Tuning a minibinder against a DUF3368 protein

The target is a DUF3368 domain-containing protein from Spirosomataceae, possibly a single domain of it. Its binding site combines helices and loops, with a hydrophobic patch bordered by charged side chains.

Target sequence: MPEVLVVSDTSSIILLDKIGEIEILNKCFDKVYTTPIVAREFGISLPVWITVQETRNKIQQEKLNAIMDAGEASVLALASELGECYVLIDDNKARRYAEAVSQKYVGTLGLILRAKRLGVISTVRPLLEKIKKTDFWASESLYELILEEAGE

Starting minibinder, 74 residues: DKRKALLEIYDKMLDYLSEDDPDVDSLVELYRKLRAQKRADAQAVDWDAFTPEEKALLRRMARFFGLGDVLDDQ

Modelled complex:
């Protein structure tokens, strides 16, 4: 079976670390990548299973950084060099670019639903309660929809 | 043609719904309507079953997802 790769941005790694669930990335994806910019923004050691990889095409990365923040630009640039992969992003500007270039992506709440569907976690509700205690904001109707999609 | 676009919107819409949209509550209800139609019969997913307000949201989603003008009434 083909490997499932993900390139993760700073905010997603921080959120998963805050709720004690950074291991979800390792269990949902065969390989987890990020960039030196994201590693610096995270500010502490990343788990050893996250591969920090420098982009080769700095011109493309600089062009993306003109329309989005540096971390997201580096993540999307790296993803374009890895072939088939996902990008873990929640920002709508970055998502619009991903759609324009046919780059697969997933958001934080979608990742949690994926984790349940893969059997990595048994329930989503405890994780959603932890997320509500962070600075990550989503509407109550969206939380209710995620519970419905999870069968909870 | 329109059915294909509606199904593609449904497939992408859950990840879009992540909080930056002032219409998120309406979009959640629209998602539930699409889900109900698809679960009953994906071939029965029908543009004409949506209200004018729902159609406006669906056209906005089609443009966001790069589906072009397929849902525009001209």
């Amino acid at each position: 079976m083909p490997e499932v790769l993900v390139v993760s941005d700073t905010s997603s790694i921080i959120l998963l670390d805050k709720i004690g669930e950074i291991e979800i990335l390792n269990k949902c994806f065969d390989k987890v990548y990020t960039t030196p910019i994201v590693a610096r923004e995270f500010g502490i050691s990343l788990p050893v299973w996250i591969t920090v990889q420098e982009t080769r095409n700095k011109i493309q990365q600089e062009k993306l950084n003109a329309i989005m923040d540096a971390g997201e630009a580096s993540v999307l640039a790296l993803a374009s060099e890895l072939g088939e992969c996902y990008v873990l992003i929640d920002d709508n500007k970055a998502r619009r670019y991903a759609e324009a270039v046919s780059q697969k992506y997933v958001g934080t709440l979608g990742l949690i639903l994926r984790a349940k569907r893969l059997g990595v976690i048994s329930t989503v509700r405890p994780l959603l309660e932890k997320i509500k205690k962070t600075d990550f904001w989503a509407s109550e109707s969206l939380y209710e929809l995620i519970l419905e999609e999870a069968g909870e | 043609d329109k059915r294909k676009a509606l199904l593609e919107i449904y497939d992408k819409m859950l990840d879009y719904l992540s909080e930056d949209d002032p219409d998120v509550d309406s979009l959640v209800e629209l998602y539930r309507k699409l889900r109900a139609q698809k679960r009953a019969d994906a071939q029965a997913v029908d543009w004409d079953a949506f209200t004018p307000e729902e159609k406006a949201l669906l056209r906005r989603m089609a443009r966001f997802f790069g589906l072009g003008d397929v849902l525009d009434d001209q």

Every structure and every effect on binding described here comes from computation, not experiment.

At the start, the binder's Leu14 and Leu17 in helix 1, with Val28 and Tyr31 in helix 2, cover the target's Leu142 and Leu145. Binder Arg32 and Arg35 pair with the acidic edge formed by target Glu148 and Glu149, while binder Lys12, Phe64 and Phe65 meet the helix carrying target Arg96 and Glu99. Throughout, residues numbered up to 74 are the binder's, and higher numbers are the target's. Each round mutates the template, meaning the best design so far.

1. For the D15A, Y31K, R32Q and F64H variant, we'd expect binding to be far weaker than the template's. The original residues hydrogen-bond to Arg95 (Asp15), cover Leu145 and Glu149 (Tyr31), pair with Glu148 (Arg32) and rest against Arg96 (Phe64). The variant has no reliable placement on the target, so its contacts are unknown and no single mutation can be blamed.

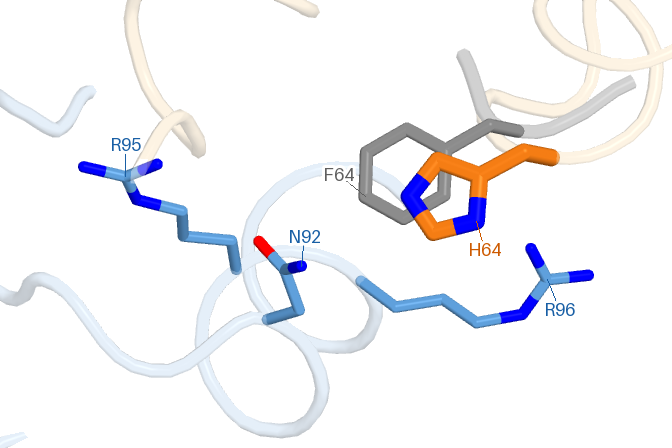
F64H overlaid on the template's pose near Asn92, Arg95 and Arg96, with the old side chain gray, the new one orange and target residues blue. Only one of the repeated predictions is pictured each time, with dashes for its possible hydrogen bonds; some don't hold up in repeat predictions, and the text doesn't count them.

2. The affinity prediction for K12T, L17K, V28I and F64Y is a steep decline from the template. No clear binding arrangement emerges. Threonine cannot keep Lys12's salt bridge to Glu99, and lysine brings a charge where Leu17 lies against Leu142. Either could hurt, though neither is tested alone.

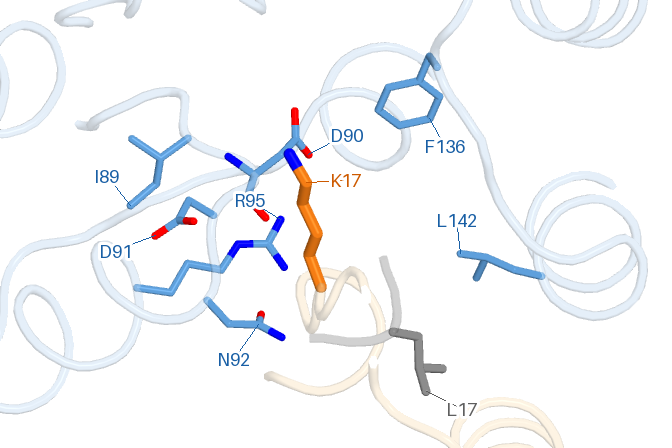
L17K overlaid on the template's pose, with target Asp90, Phe136 and Leu142.

3. Here D20S is examined, and predicted binding is essentially unaffected. Asp20, in the loop after helix 1, rests on Asn92, while the shorter serine only grazes Asp90 and Asn92. That contact appears to contribute little. The template keeps its aspartate.

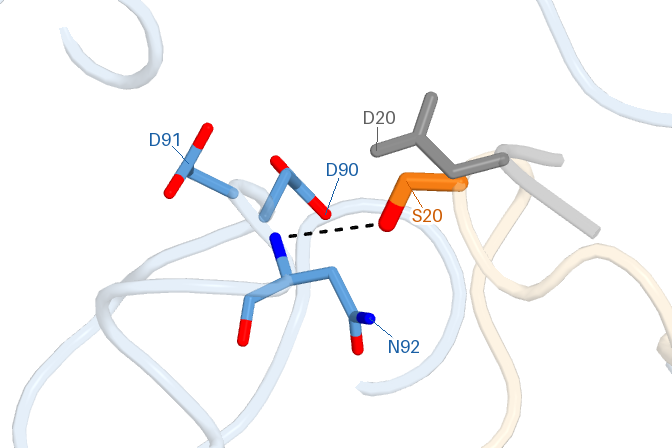
D20S beside target Asp90, Asp91 and Asn92.

4. The L14I, D20E, V24I and Y31P variant is predicted to bind far worse. It cannot be placed with confidence. Proline is a plausible culprit, since it tends to break helices and removes the Tyr31 side chain that covers Leu145 and hydrogen-bonds to Glu149, but the other mutations may contribute.

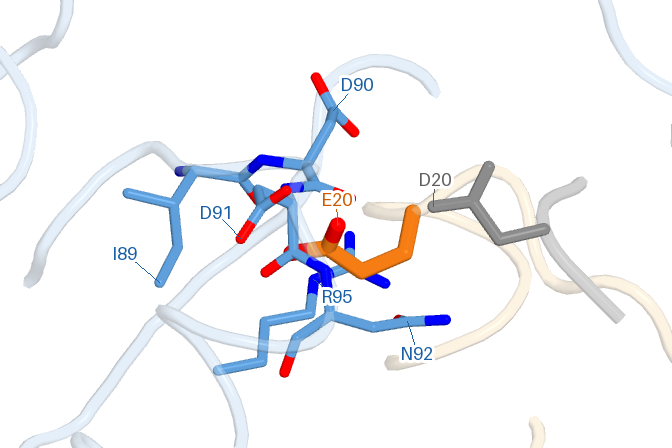
D20E overlaid on the template's pose near target Asp90, Asn92 and Arg95.

5. With R35Q, we'd expect much weaker binding than the template's. Arg35 reaches from helix 2 to form salt bridges with Glu148 and Glu149, whereas glutamine keeps only a hydrogen bond to Glu149. This lone mutation suggests that the acidic edge needs a long, positively charged partner, and that polarity alone is a poor substitute.

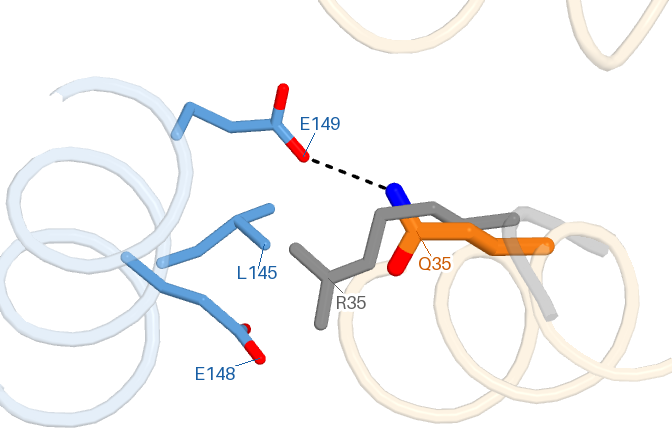
R35Q with target Leu145, Glu148 and Glu149.

6. For L14Y, V24Q, R32S and R35N, computed affinity falls sharply. Short, neutral residues replace the arginines that pair with Glu148 and Glu149, and a bulky ring replaces the leucine on Leu145. The new contacts are uncertain, but the loss of charge would fit round 5.

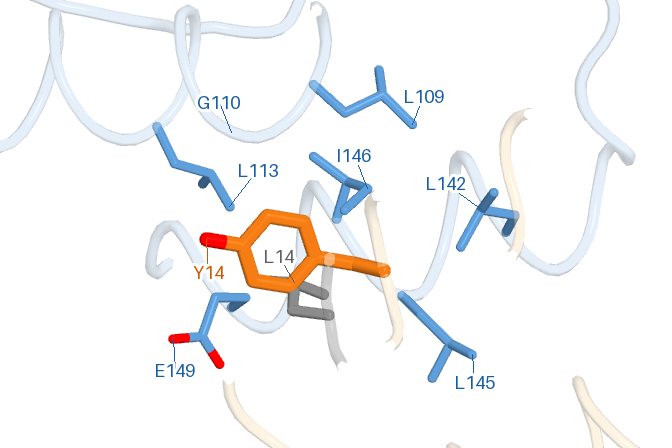
L14Y among target Leu109, Leu113, Leu142 and Leu145.

7. This round tests V24A, which diminishes predicted binding. Val24 in helix 2 lightly brushes Ser139 and Ser141, and alanine brushes only Ser139. Such faint contacts do not readily explain the loss. Perhaps valine's bulk helps support the edge of the interface.

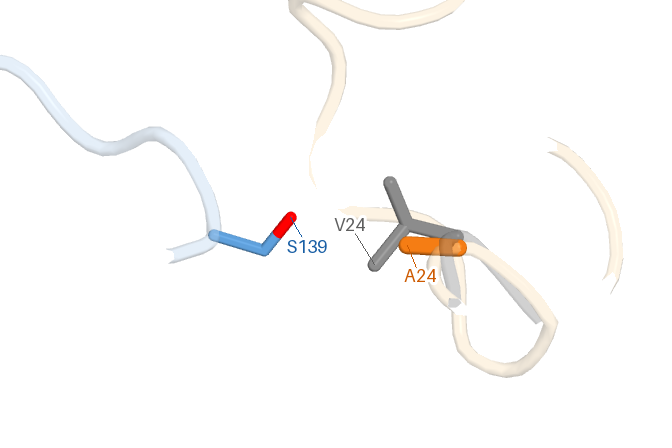
V24A next to target Ser139.

8. The K12M, D20E, R32K and R35K variant is modelled as binding far worse. Methionine cannot form Lys12's salt bridge to Glu99. The new lysines preserve the charge facing Glu148 and Glu149, but lack arginine's reach and its broad hydrogen-bonding tip. Without a dependable structure, these remain possible causes.

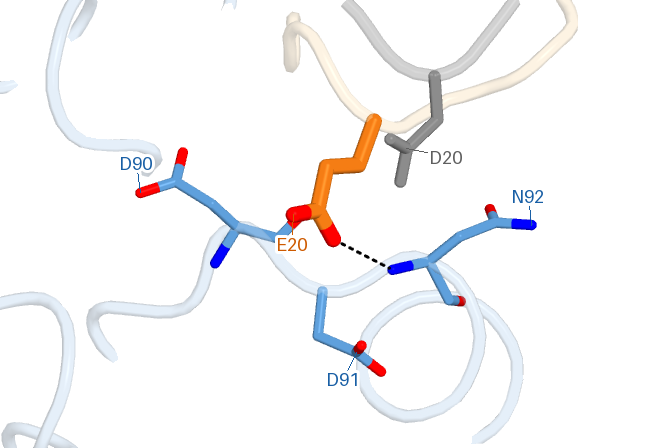
D20E alongside target Asp90, Asp91 and Asn92.

9. For L17W, D20H, Y31R and R32K together, we'd expect binding far below the template's. Leu17 and Tyr31 normally cover Leu142 and Leu145. Tryptophan may be too large for that patch and arginine too polar, although the variant's position is too uncertain to tell.

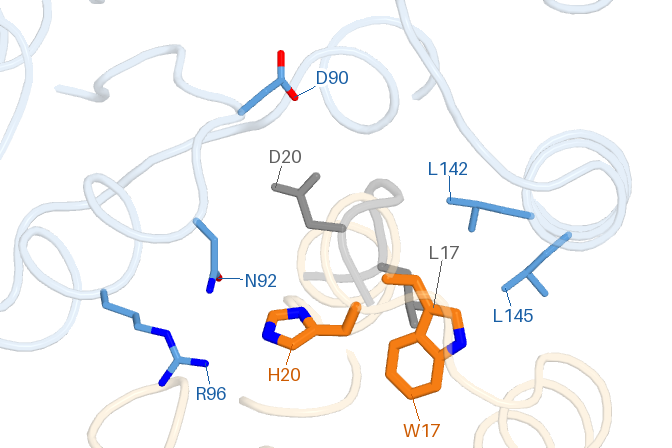
L17W and D20H with target Asp90, Asn92, Leu142 and Leu145.

10. The affinity prediction for S18E is an improvement, and this variant becomes the template. Ser18, at the end of helix 1, hardly reaches the target. Glutamate extends to Gly107, Leu109 and Leu142, forms a salt bridge with Arg95, and hydrogen-bonds to the backbone of Thr108, Leu109 and Gly110. Those residues begin a target helix, where exposed backbone NH groups typically welcome a negative charge. That fit apparently outweighs repulsion from nearby Asp90. Meanwhile, binder Glu19 moves from Trp137 and Ala138 to Asn92, and Val24 settles against Ser139.

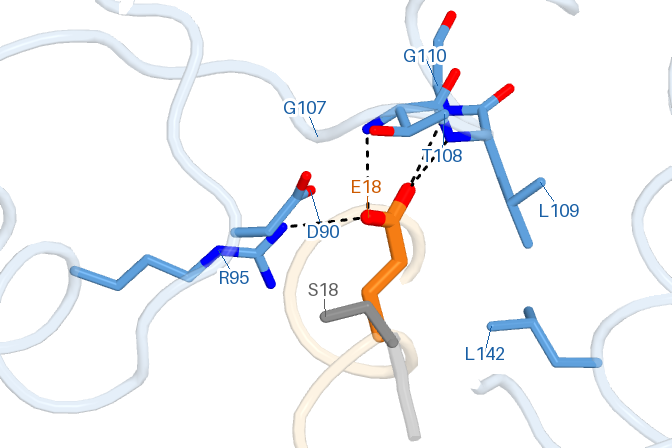
S18E with target Asp90, Arg95, Gly107, Thr108, Leu109 and Gly110.

11. Here D15Y, E19L, D25L and F64P are examined, and predicted binding is greatly diminished. In the template, Asp15 bonds to Arg95 and Gly107, Glu19 to Asn92 and Arg95, and Asp25 to Ser141. All become more hydrophobic, while proline may distort helix 3. No trustworthy complex emerges to help separate these effects.

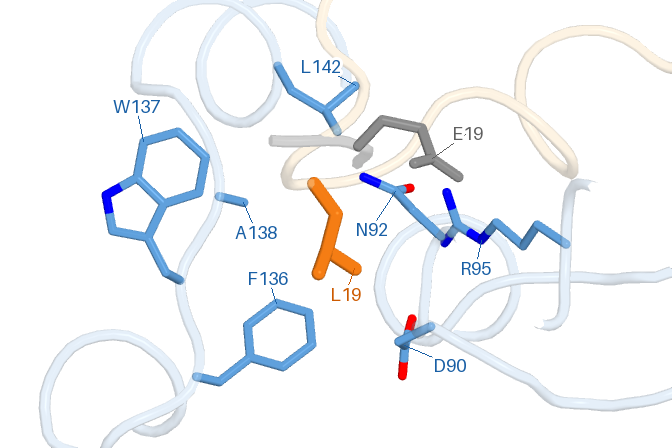
E19L near target Asn92, Arg95, Trp137 and Ala138.

12. The K12R, L17V, D20W and R32K variant is expected to bind much worse. The charges facing Glu99 and Glu148 survive, yet the binder has no convincing placement. Valine may fall short of Leu142, or tryptophan may crowd the loop near Trp137, but the contacts do not settle it.

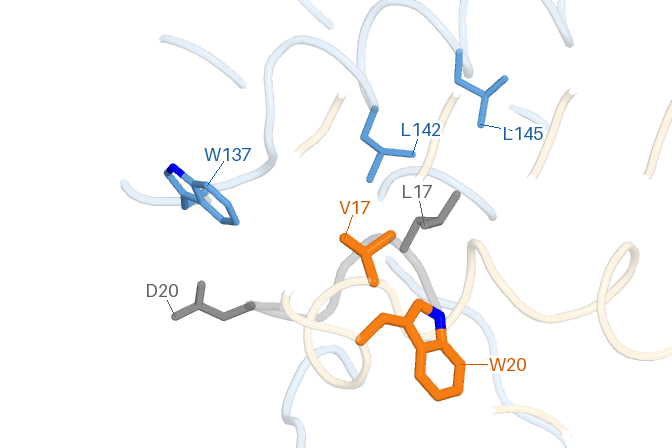
L17V and D20W overlaid on the template's pose, with target Trp137, Leu142 and Leu145.

13. With L17I, D20N, R35Q and F64I, we'd expect far weaker binding than the template's. R35Q is already costly alone in round 5, so it probably contributes here. The isoleucines also reshape the surfaces facing Leu142 (position 17) and Arg96 and Glu99 (position 64), though their contacts cannot be reliably modelled.

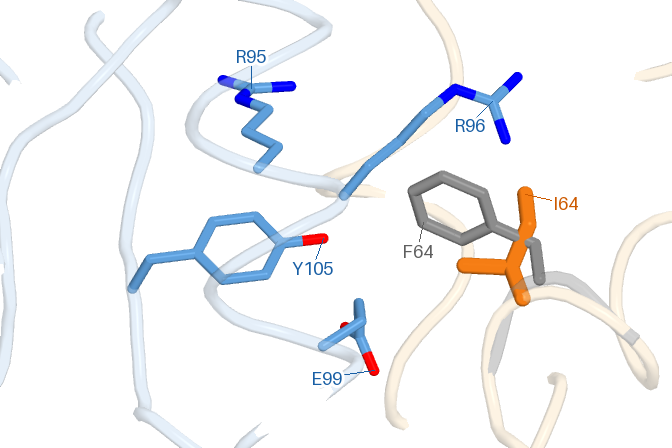
F64I overlaid on the template's pose near target Arg96, Glu99 and Tyr105.

14. For D20E, computed affinity shows no real departure from the template, which stays as it is. The longer glutamate lies against Trp137, which aspartate only skims. As in round 3, changing this loop contact seems to matter little, which also makes D20E an unlikely main cause of the losses in rounds 4 and 8.

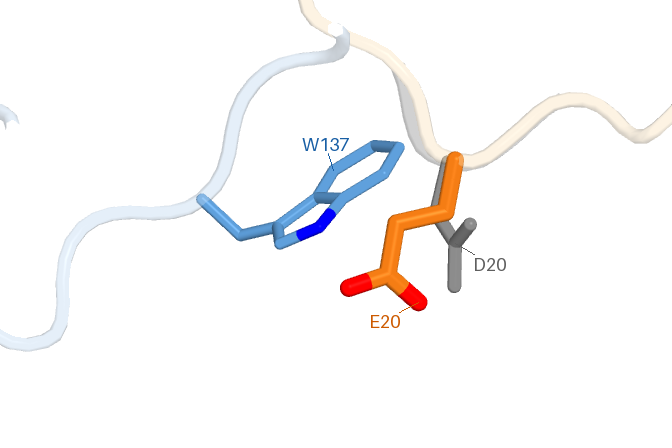
D20E beside target Trp137.

15. This round tests E18R, and predicted binding is reduced. Arginine gives up the backbone hydrogen bonds to Thr108, Leu109 and Gly110, lying instead against Asn92 and the similarly charged Arg95. Binder Glu19 swings back toward Trp137, and Val24 loosens from Ser139. Alongside the serine comparison, this suggests that position 18 needs negative charge as well as reach.

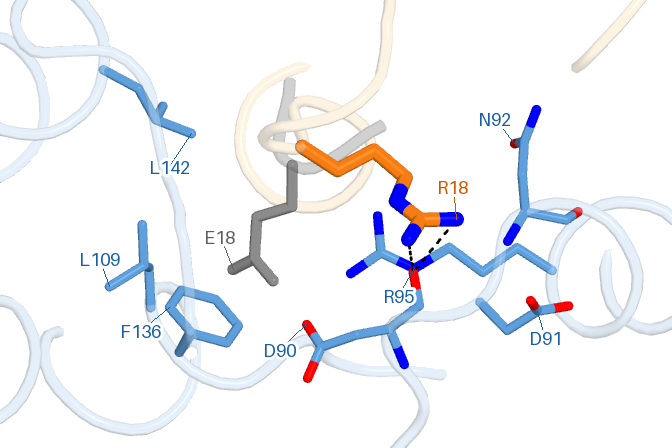
E18R with target Asp90, Asn92, Arg95 and Leu109.

16. The D15N, L17M, E19G and T51S variant is predicted to bind better, and all four mutations enter the template. Asn15 keeps the backbone hydrogen bond with Arg95, trades a bond to Gly107's backbone for one to Tyr105's, and leans on Tyr105. Flexible Met17 reaches Leu145 as well as Leu142. Gly19 gives up glutamate's bonds to Asn92 and Arg95, while loop position 51 has no lasting target contact before or after. Elsewhere, Asp20 returns to Asn92, and Glu18 loses its Arg95 salt bridge and Leu142 contact but keeps its bonds to the target backbone. Better packing may explain the gain, though no mutation can be credited individually.

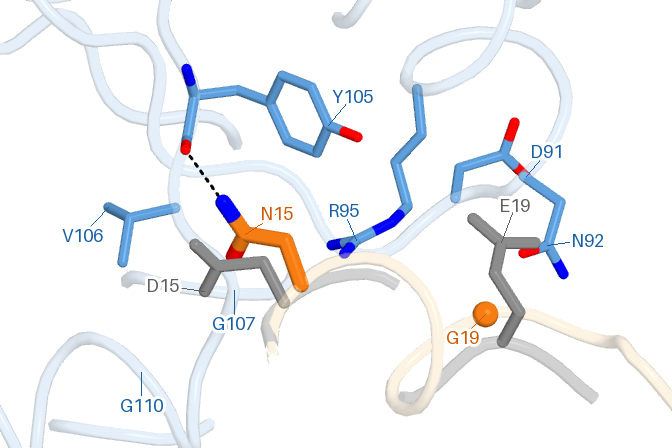
D15N and E19G with target Asn92, Arg95, Tyr105 and Gly107.

17. For E18A, R35E, F64L and F65Y, we'd expect binding to be far weaker than the template's. Ala18 touches Arg95 but cannot make glutamate's hydrogen bonds, and Glu35 puts negative charge beside Glu149. Both plausibly hurt, given the earlier single mutations. Leu64 meets Glu99 and Tyr105 but leaves Arg96, and Tyr65 loses steady contact. The whole binder shifts, bringing Leu14 to Leu113 and Glu149 and Tyr16 to Lys104, while Lys12's salt bridge and Asn15's hydrogen bonds break.

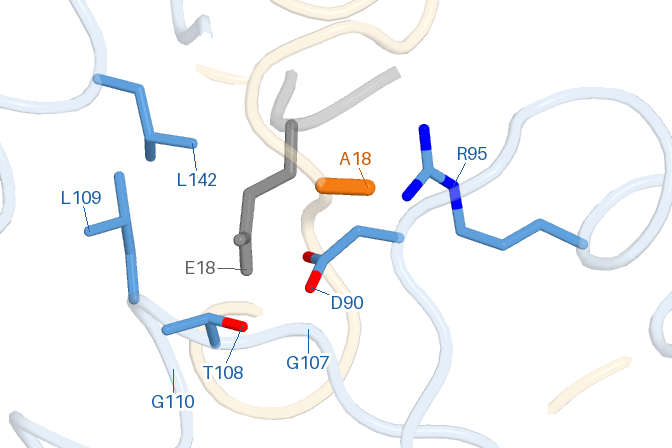
E18A with target Arg95, Thr108, Leu109 and Gly110.

The best design is the one from round 16, carrying D15N, L17M, S18E, E19G and T51S. Its interface is confidently modelled, and its predicted binding is far better than the starting design's.

Final sequence: DKRKALLEIYDKMLNYMEGDDPDVDSLVELYRKLRAQKRADAQAVDWDAFSPEEKALLRRMARFFGLGDVLDDQ

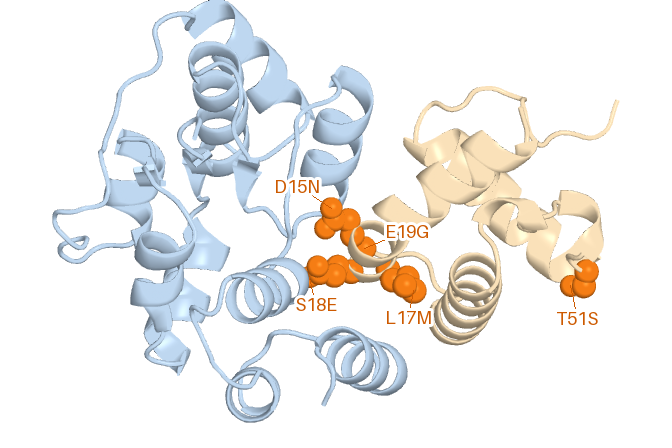
The final complex, with the target pale blue, the binder pale orange and side chains that differ from the start shown as orange spheres.

For this target, the predictions most clearly favor a glutamate at binder position 18, reaching the backbone of Thr108 to Gly110, and an arginine at 35, facing Glu148 and Glu149. Single mutations support both, and also favor valine over alanine at 24. Position 20 tolerates serine or glutamate without benefit.

The remaining preferences are less certain because they come from combined mutations. The favored design covers Leu142 and Leu145 with hydrophobic side chains at 14, 17, 28 and 31, offers positive charges at 12 and 32 to Glu99 and Glu148, and hydrogen-bonds through Asn15 and Asp25. Phenylalanines at 64 and 65 rest on the helix bearing Glu99. The predictions argue against removing or reversing the charges at 18 and 35, and more tentatively against charged residues over the leucine patch or prolines within the binding helices.